User: The target is a DUF58 domain-containing protein from Burkholderiales.

Target sequence: MPDRPGALPGEPQLRAFAGVAAQLLAERLPRAPGAQGLTRRAGVGLQHLDHRDYVPGDEVRHIDWRQSARAQRPIMRQFEAESVSDWHLVLDASSSMAALDAAHWQAARCMAAGLAYALLQAGHRVGLVVVGARVLAQCPRGRGQHHYAALARLLASLQPAPRGERTELGACGRHLHGASSVFVLSDFLSDGGVQRDLTALLQQGAALHAVQLRSADETRLALRGELDLLDMETGQRRPAWVDEAALAGAAGERQAQAERLRAFCARSGIAFTDWDTAHAWQRTLLDHLLRARRHL

Starting minibinder sequence: MRSRRVDREVPEAYRRIAREVKRIGGALRIRHRGRTYSLLPLDDGELFALISDSREPPALNLEEVEVEVLGNPSEESSAEVQAKLRR

This is the structural model for those sequences.
């Protein structure tokens, strides 16, 4: 049974997730080569500057001369990490995301909510754009817990795009202007335009993350033997044979497509995760962020 | 840092920590002998662990752990949870 619209994680789940994720989000994730944006210094979440006494070996250009004069001794300016980043989440609302497995739609919304909550708690700005054949909805980047309410309201109210339309990820480009990090949630099942669209997003200078949703049901479903298929347009039932060879062939093609996308992302510096939505969104997101952090 | 799934073949100390995480419905940070373990209950009933050191973790001595509760819906203090783990 599909989940109800608006079933996002509760605040206790979100707080627990954010508490663990904080150490992964306190430093900026790596950008694609040639990215523009905030300072290239490694950073920890939003922090105020602290001061400490100078010791021999410290870099003299980091001495806070105003504070040093006040204290009448050298006071080191702690490096203020530019920890504030502009994140934009891109959610694929194409009909394929809900057509065969409403769990994809729910899972993607949960991950988006969890990531948004944790990023806002870490002091980042977060925006959201929902894409089908065109931009269907958006929430501009904002900061703070009051902004999470706006993002959550949008996520809770979302409906899948009309049937028969393919996702045009490139349609959201102007909404992503100025973002330092872009996080794309999609099954990436549109035609050959996905790599072109991701390349265009990369050229905007953002560090790009891609999570491909995949259904465990498509690889482990008991769709063997004779099945009655319901034609969603006519209401007619049509018998079809589904055997292990047919399932293996479809799974093989899906696997090959996922492998091609993974290779493209690796070549392009895009942090990529293939997500089996039978697994918890928290695990998948934490694993993804941990892998992305390790390449700093 | 390294993630680690807690499963049925884990030492008893980890099982006790897992029970406390599930009981409080929130995440715990455990510090033991210079290592940090951040533990989160997942929607699927599993437990996620983020470990500060990639080497195989040693057996935990629960009498030595320091506990911090992260995102605590139960309102229990870190000291209360720590005391329960140390018994």

Model: All structures and outcomes here are computed predictions rather than measurements.

User: How does the binder fare with L39V/F48L/L50K?

Model: L39V/F48L/L50K underperforms the starting design by a wide margin in silico. Originally, binder Phe48 rests against target Arg283 and Leu286, binder Leu50 meets target Gln23, Leu24 and Leu290, and binder Leu39 grazes target Val20. The variant has no reliable pose. Placing a charge among the target's leucines may be costly, but that change is not isolated. The start remains the parent sequence.

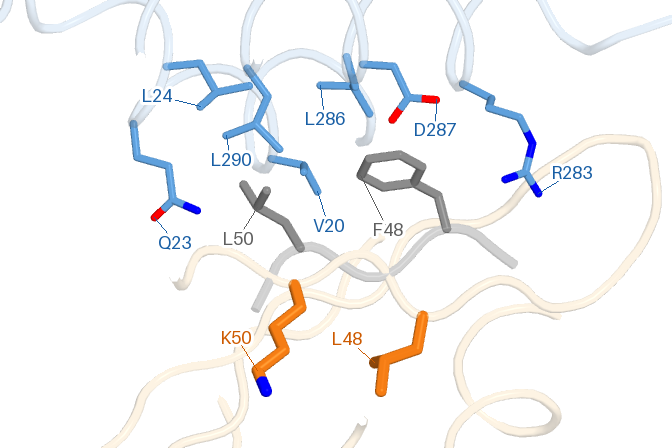
L50K and F48L are shown near target Leu24, Arg283, Leu286 and Leu290, with old side chains gray, new ones orange and target residues blue. The close-ups each come from a single predicted structure, whose polar contacts are dashed; the description keeps to bonds found in a majority of the models.

User: What about L40F/L42P/F48Y?

Model: This variant also falls far below the parent sequence and cannot be placed confidently. Binder Leu40 normally nestles among target Ala16, Phe17, Val20 and Gln282, while binder Leu42 covers target Ala280, Gln282 and Arg283. Phenylalanine could crowd the first site, proline could distort the strand, and tyrosine adds a hydroxyl that may lack a partner.

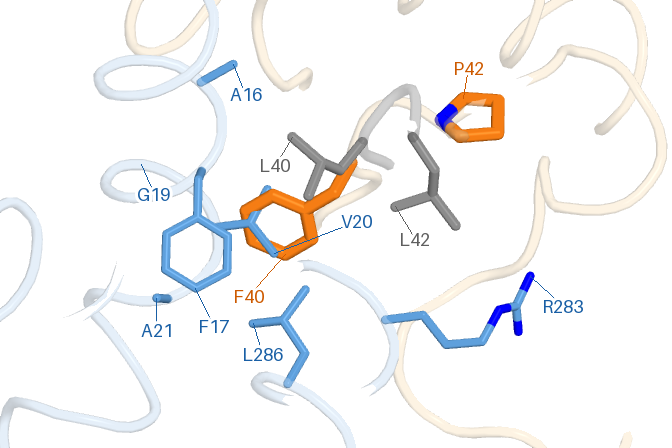
L40F and L42P appear with target Ala16, Phe17, Val20 and Arg283.

User: What does L47K do alone?

Model: L47K heavily underperforms in silico. Binder Leu47, on the fourth strand, only brushes target Arg283, and the lysine variant has no dependable pose. Repulsion between positive charges is plausible, as is disturbance of the binder's fold.

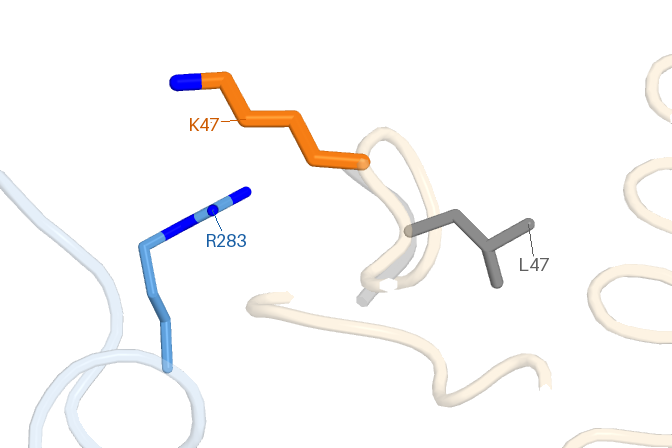
L47K is shown beside target Arg283.

User: And R2S/S38Y/F48A?

Model: It scores far below the parent sequence, with no trustworthy pose. Beforehand, binder Arg2 skims target Leu290 and Arg294, and binder Ser38 sits against target Val20. Tyrosine may be too bulky there, while alanine removes the ring that covers target Arg283 and Leu286.

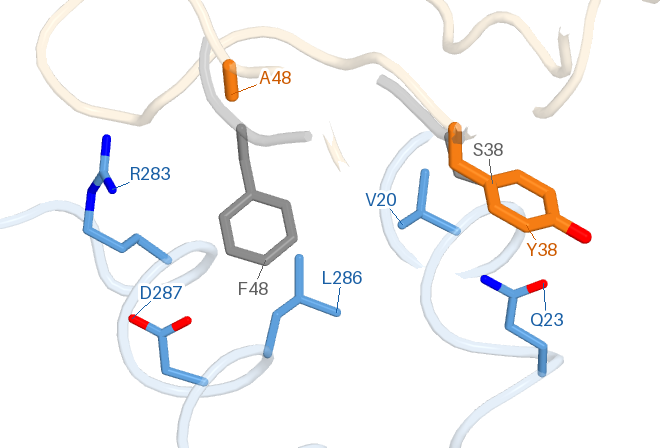
F48A and S38Y appear with target Val20, Gln23, Arg283 and Leu286.

User: How does A49L/G71D/S78D compare?

Model: It underperforms sharply in silico. Binder Ala49 and Ser78 make no lasting target contact, whereas binder Gly71 lies in a loop just touching target Pro12, Arg15 and Ala16. The variant's placement is uncertain. The loop may need glycine's small size or flexibility, though the other changes could affect folding.

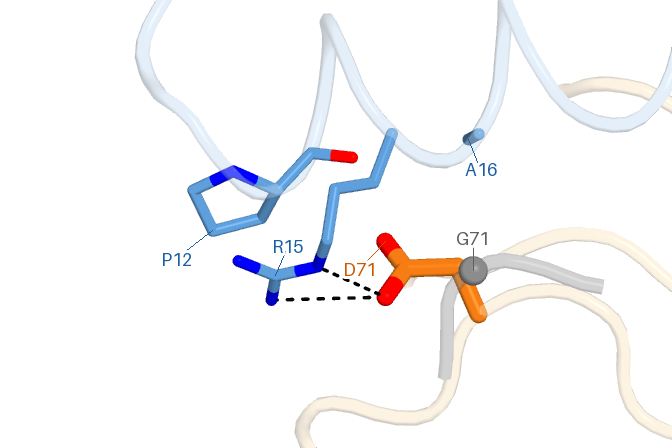
G71D is shown near target Pro12, Arg15 and Ala16.

User: What happens with R2S/L39F/S52P?

Model: R2S/L39F/S52P greatly outperforms in silico and becomes the parent sequence. Binder Ser2 gives up arginine's faint contacts with target Leu290 and Arg294, binder Phe39 grazes target Val20 just as leucine does, and position 52 has no steady target contact either way. These contacts do not explain the gain. Proline might stiffen its loop, but no single change can take the credit.

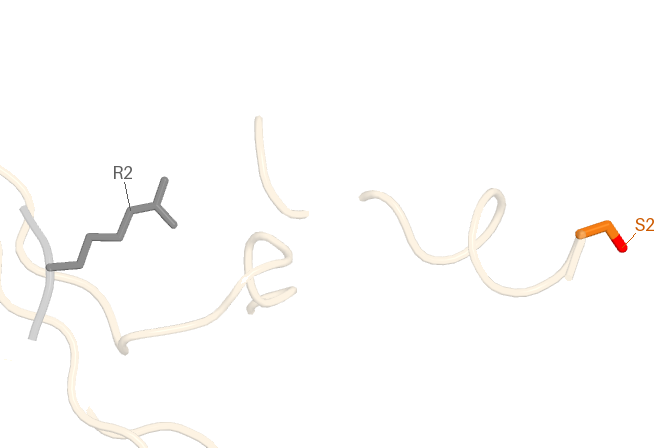
R2S is shown with the old binder laid onto the new pose and no target residue near enough to draw.

User: What about S38Y/F39L/L70V?

Model: Against the new parent sequence, it underperforms severely in silico and has no reliable pose. It puts a large ring where binder Ser38 meets target Val20, restores leucine at position 39, and shortens binder Leu70, which lies against target Gly19. Crowding, the reversal or lost packing could each contribute.

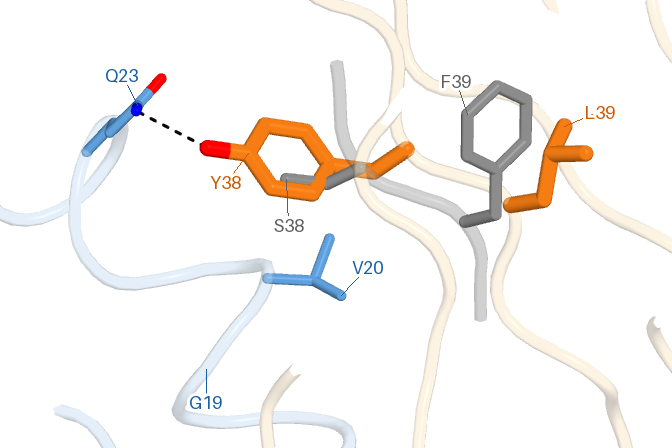
S38Y and F39L appear with target Gly19, Val20 and Gln23.

User: And R4L?

Model: R4L outperforms in silico and is carried into the parent sequence. Neither arginine nor leucine at this first-strand position holds a target contact. Binder Arg5 moves back near target Arg283, a pairing of like charges that hardly explains an improvement. The benefit may lie within the binder itself.

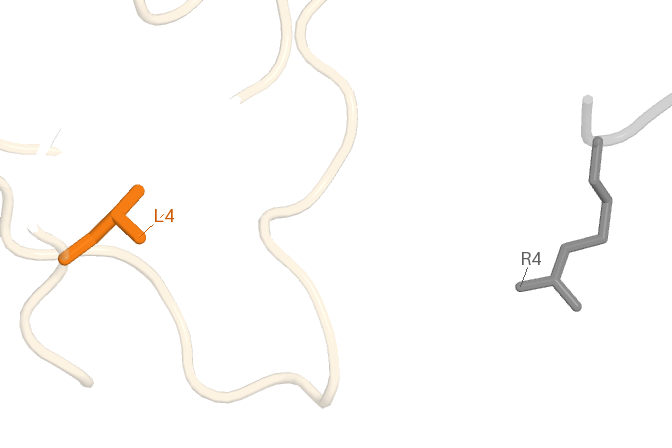
R4L is shown with the old binder overlaid on the new pose and no target residue within drawing range.

User: How does A27I/S38Y/L40V do?

Model: It does much worse than the parent sequence. There, binder Ala27 touches target Ala16, and binder Ser38 both contacts target Val20 and hydrogen-bonds to target Gln23. No convincing pose emerges for the variant. Enlarging both small residues could push the target helix away, while valine may not fill the space binder Leu40 occupies.

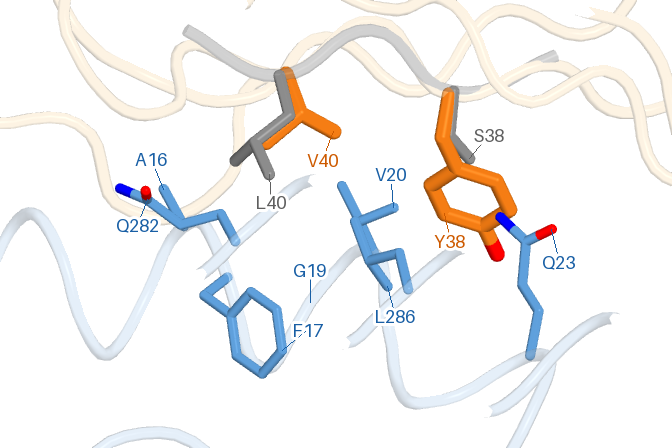
L40V and S38Y appear with target Ala16, Phe17, Val20, Gln23 and Gln282.

User: What comes of L47F/L50H/D53N?

Model: This variant underperforms substantially in silico. Binder Phe47 keeps the backbone hydrogen bond to target Arg283. Binder His50 still meets target Leu24 and Leu290 but loses Val20, and binder Asn53 forfeits aspartate's salt bridge to target Arg294. Binder Asp43 also stops packing against target Gln282. A more polar residue in a hydrophobic patch and a missing charge pair are both plausible costs.

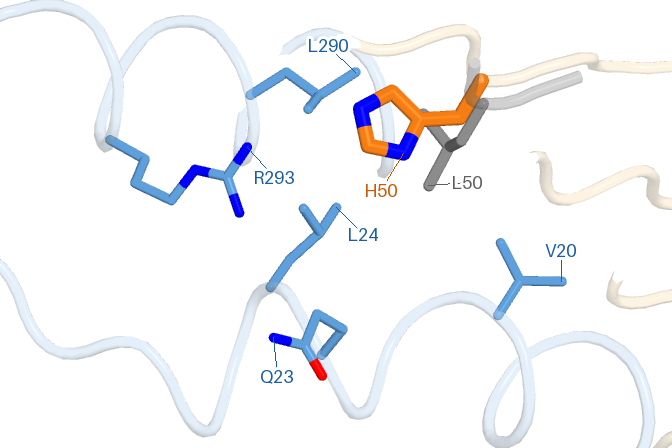
L50H is shown among target Val20, Gln23, Leu24 and Leu290.

User: What does D43L do?

Model: D43L falls far short of the parent sequence. From its loop, binder Asp43 hydrogen-bonds to target Trp281 and Gln282 and packs against the latter. Leucine touches target Gln13 and Gln282, but the hydrogen bonds vanish. As this is the only change, it suggests that nonpolar contact cannot replace those bonds.

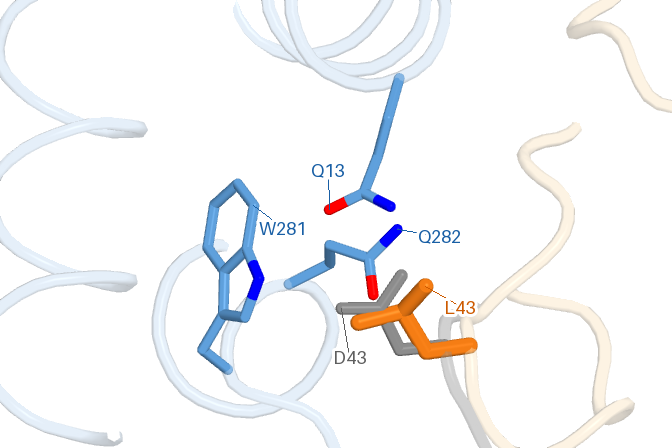
D43L appears beside target Gln13, Trp281 and Gln282.

User: And M1Y/L40W/L47Q?

Model: In silico, it underperforms by a large margin, with no dependable pose. Binder Met1 and Leu47 form backbone hydrogen bonds with target Arg294 and Arg283, respectively, which new side chains need not break. Tryptophan may overfill the site by target Phe17 and Val20, though the other changes could also matter.

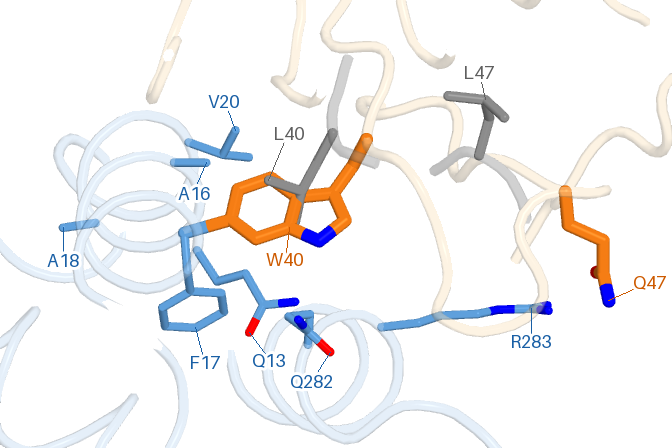
L40W and L47Q are shown with target Ala16, Phe17, Val20, Gln282 and Arg283.

User: How does G71L fare?

Model: G71L alone underperforms heavily in silico. Binder Gly71 lightly touches target Pro12, Arg15 and Ala16, and with leucine the complex is no longer confidently modelled. Limited room or a need for glycine's backbone angles would fit both this result and the earlier variant containing aspartate.

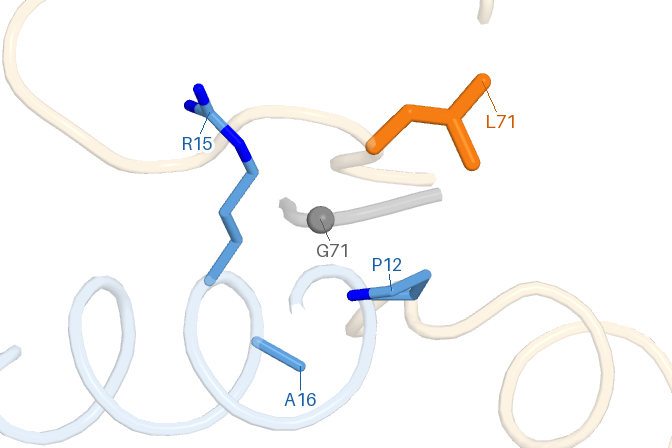
G71L appears near target Pro12, Arg15 and Ala16.

User: What about A27P/F48G/G71P?

Model: The parent sequence far outperforms this variant in silico. Prolines replace binder Ala27 and Gly71, both near target Ala16, and glycine removes the ring lying on target Arg283 and Leu286. No reliable pose remains. Proline and glycine both tend to destabilize strands, so the sheet may suffer along with the interface.

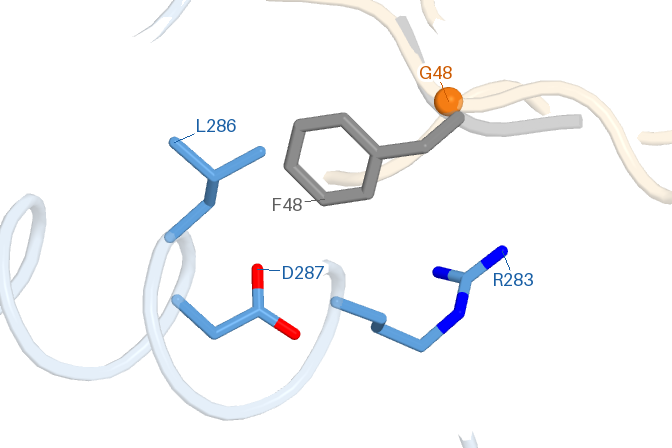
F48G is shown with target Arg283, Leu286 and Asp287.

User: How does S3A/L70R/G71L compare?

Model: It underperforms markedly in silico. Binder Ala3 loses serine's hydrogen bond to target Asp287, binder Arg70 loses leucine's contact with target Gly19, and binder Leu71 grazes only target Ala16. Packing also disappears between binder Leu40 and target Gln282, and between binder Pro73 and target Pro12. G71L is damaging alone, so the cost of the other changes is unclear.

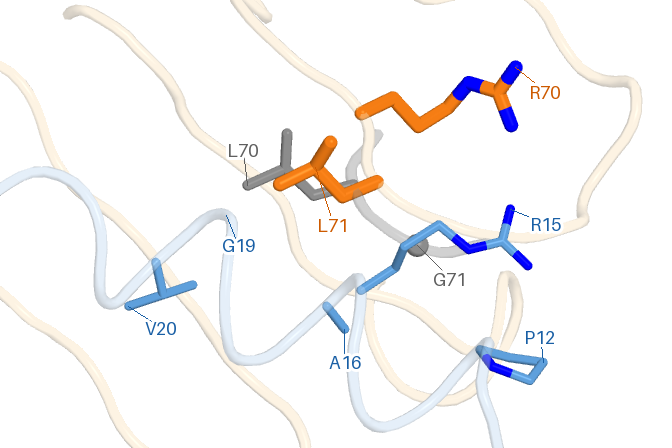
G71L and L70R appear with target Pro12, Arg15, Ala16 and Gly19.

User: And M1S/L40I/G71L?

Model: This variant lands far below the parent sequence. Its pose is too uncertain to tell whether binder Ser1 keeps the backbone bond to target Arg294, or binder Ile40 keeps leucine's packing around target Phe17. G71L could account for the drop, so this says little about isoleucine.

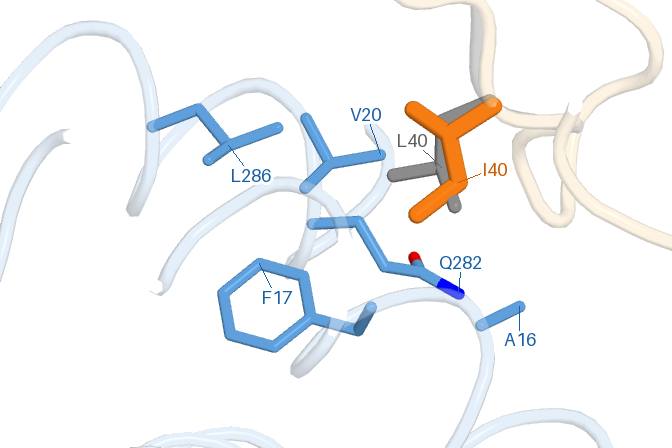
L40I is shown among target Ala16, Phe17, Val20 and Gln282.

User: What happens with S3Y/F48A/D53R?

Model: S3Y/F48A/D53R greatly underperforms in silico. Where binder Ser3 hydrogen-bonds to target Asp287, tyrosine bonds to the backbone of target Arg283 and Asp287 and packs against both and Leu286. However, binder Ala48 loses phenylalanine's contacts, and binder Arg53 trades the salt bridge with target Arg294 for a glancing approach between like charges. Binder Asp43 and Leu50 also lose packing with target Gln282 and Leu24, respectively. The losses apparently outweigh the added contacts.

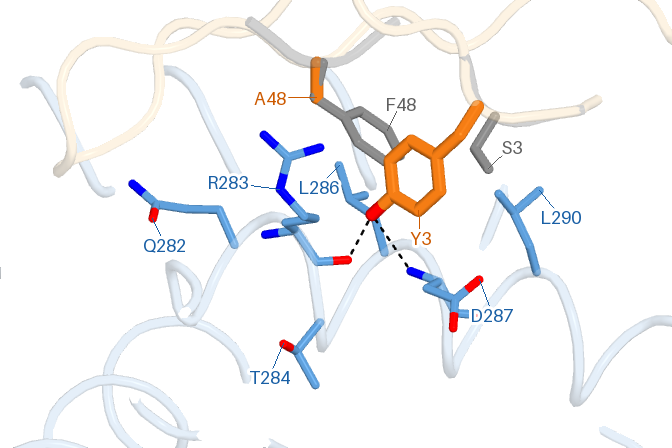
S3Y and F48A appear with target Arg283, Leu286, Asp287 and Leu290.

User: Which design is best overall, and what does this target want from a binder?

Model: The best carries R2S/R4L/L39F/S52P, far outperforms the start in silico and has a confidently predicted interface.

Its sequence is: MSSLRVDREVPEAYRRIAREVKRIGGALRIRHRGRTYSFLPLDDGELFALIPDSREPPALNLEEVEVEVLGNPSEESSAEVQAKLRR

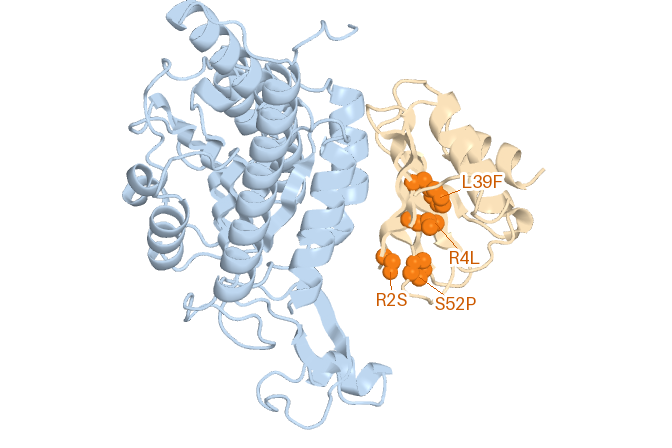
The whole complex shows the target in pale blue and the binder in pale orange, with side chains that differ from the start as orange spheres.

The predictions favor a sheet that lays hydrophobic side chains across the target's helices. Binder Leu40 sits among target Ala16, Phe17, Val20 and Gln282, binder Leu42 and Phe48 cover the area around target Arg283, and binder Leu50 meets target Val20, Leu24 and Leu290. Along the target helix from Pro12 to Gln23, they favor the binder's small Ala27, Ser38 and Gly71, with packing from its Leu70 and Pro73.

Polar contacts border this core. Binder Asp43 hydrogen-bonds to target Trp281 and Gln282, binder Ser3 to target Asp287, and binder Ser2, in this final model, to target Arg294, which also pairs with binder Asp53.

Single changes give the clearest predicted preferences: in the binder, keep Leu4, and avoid leucine at 43 or 71 and lysine at 47. Combined changes argue more tentatively against bulk at 38, resizing Leu40, shrinking Phe48, polarity at 50 and losing the negative charge at 53. The predicted gains come from positions with little direct target contact, while the central packing residues stay unchanged.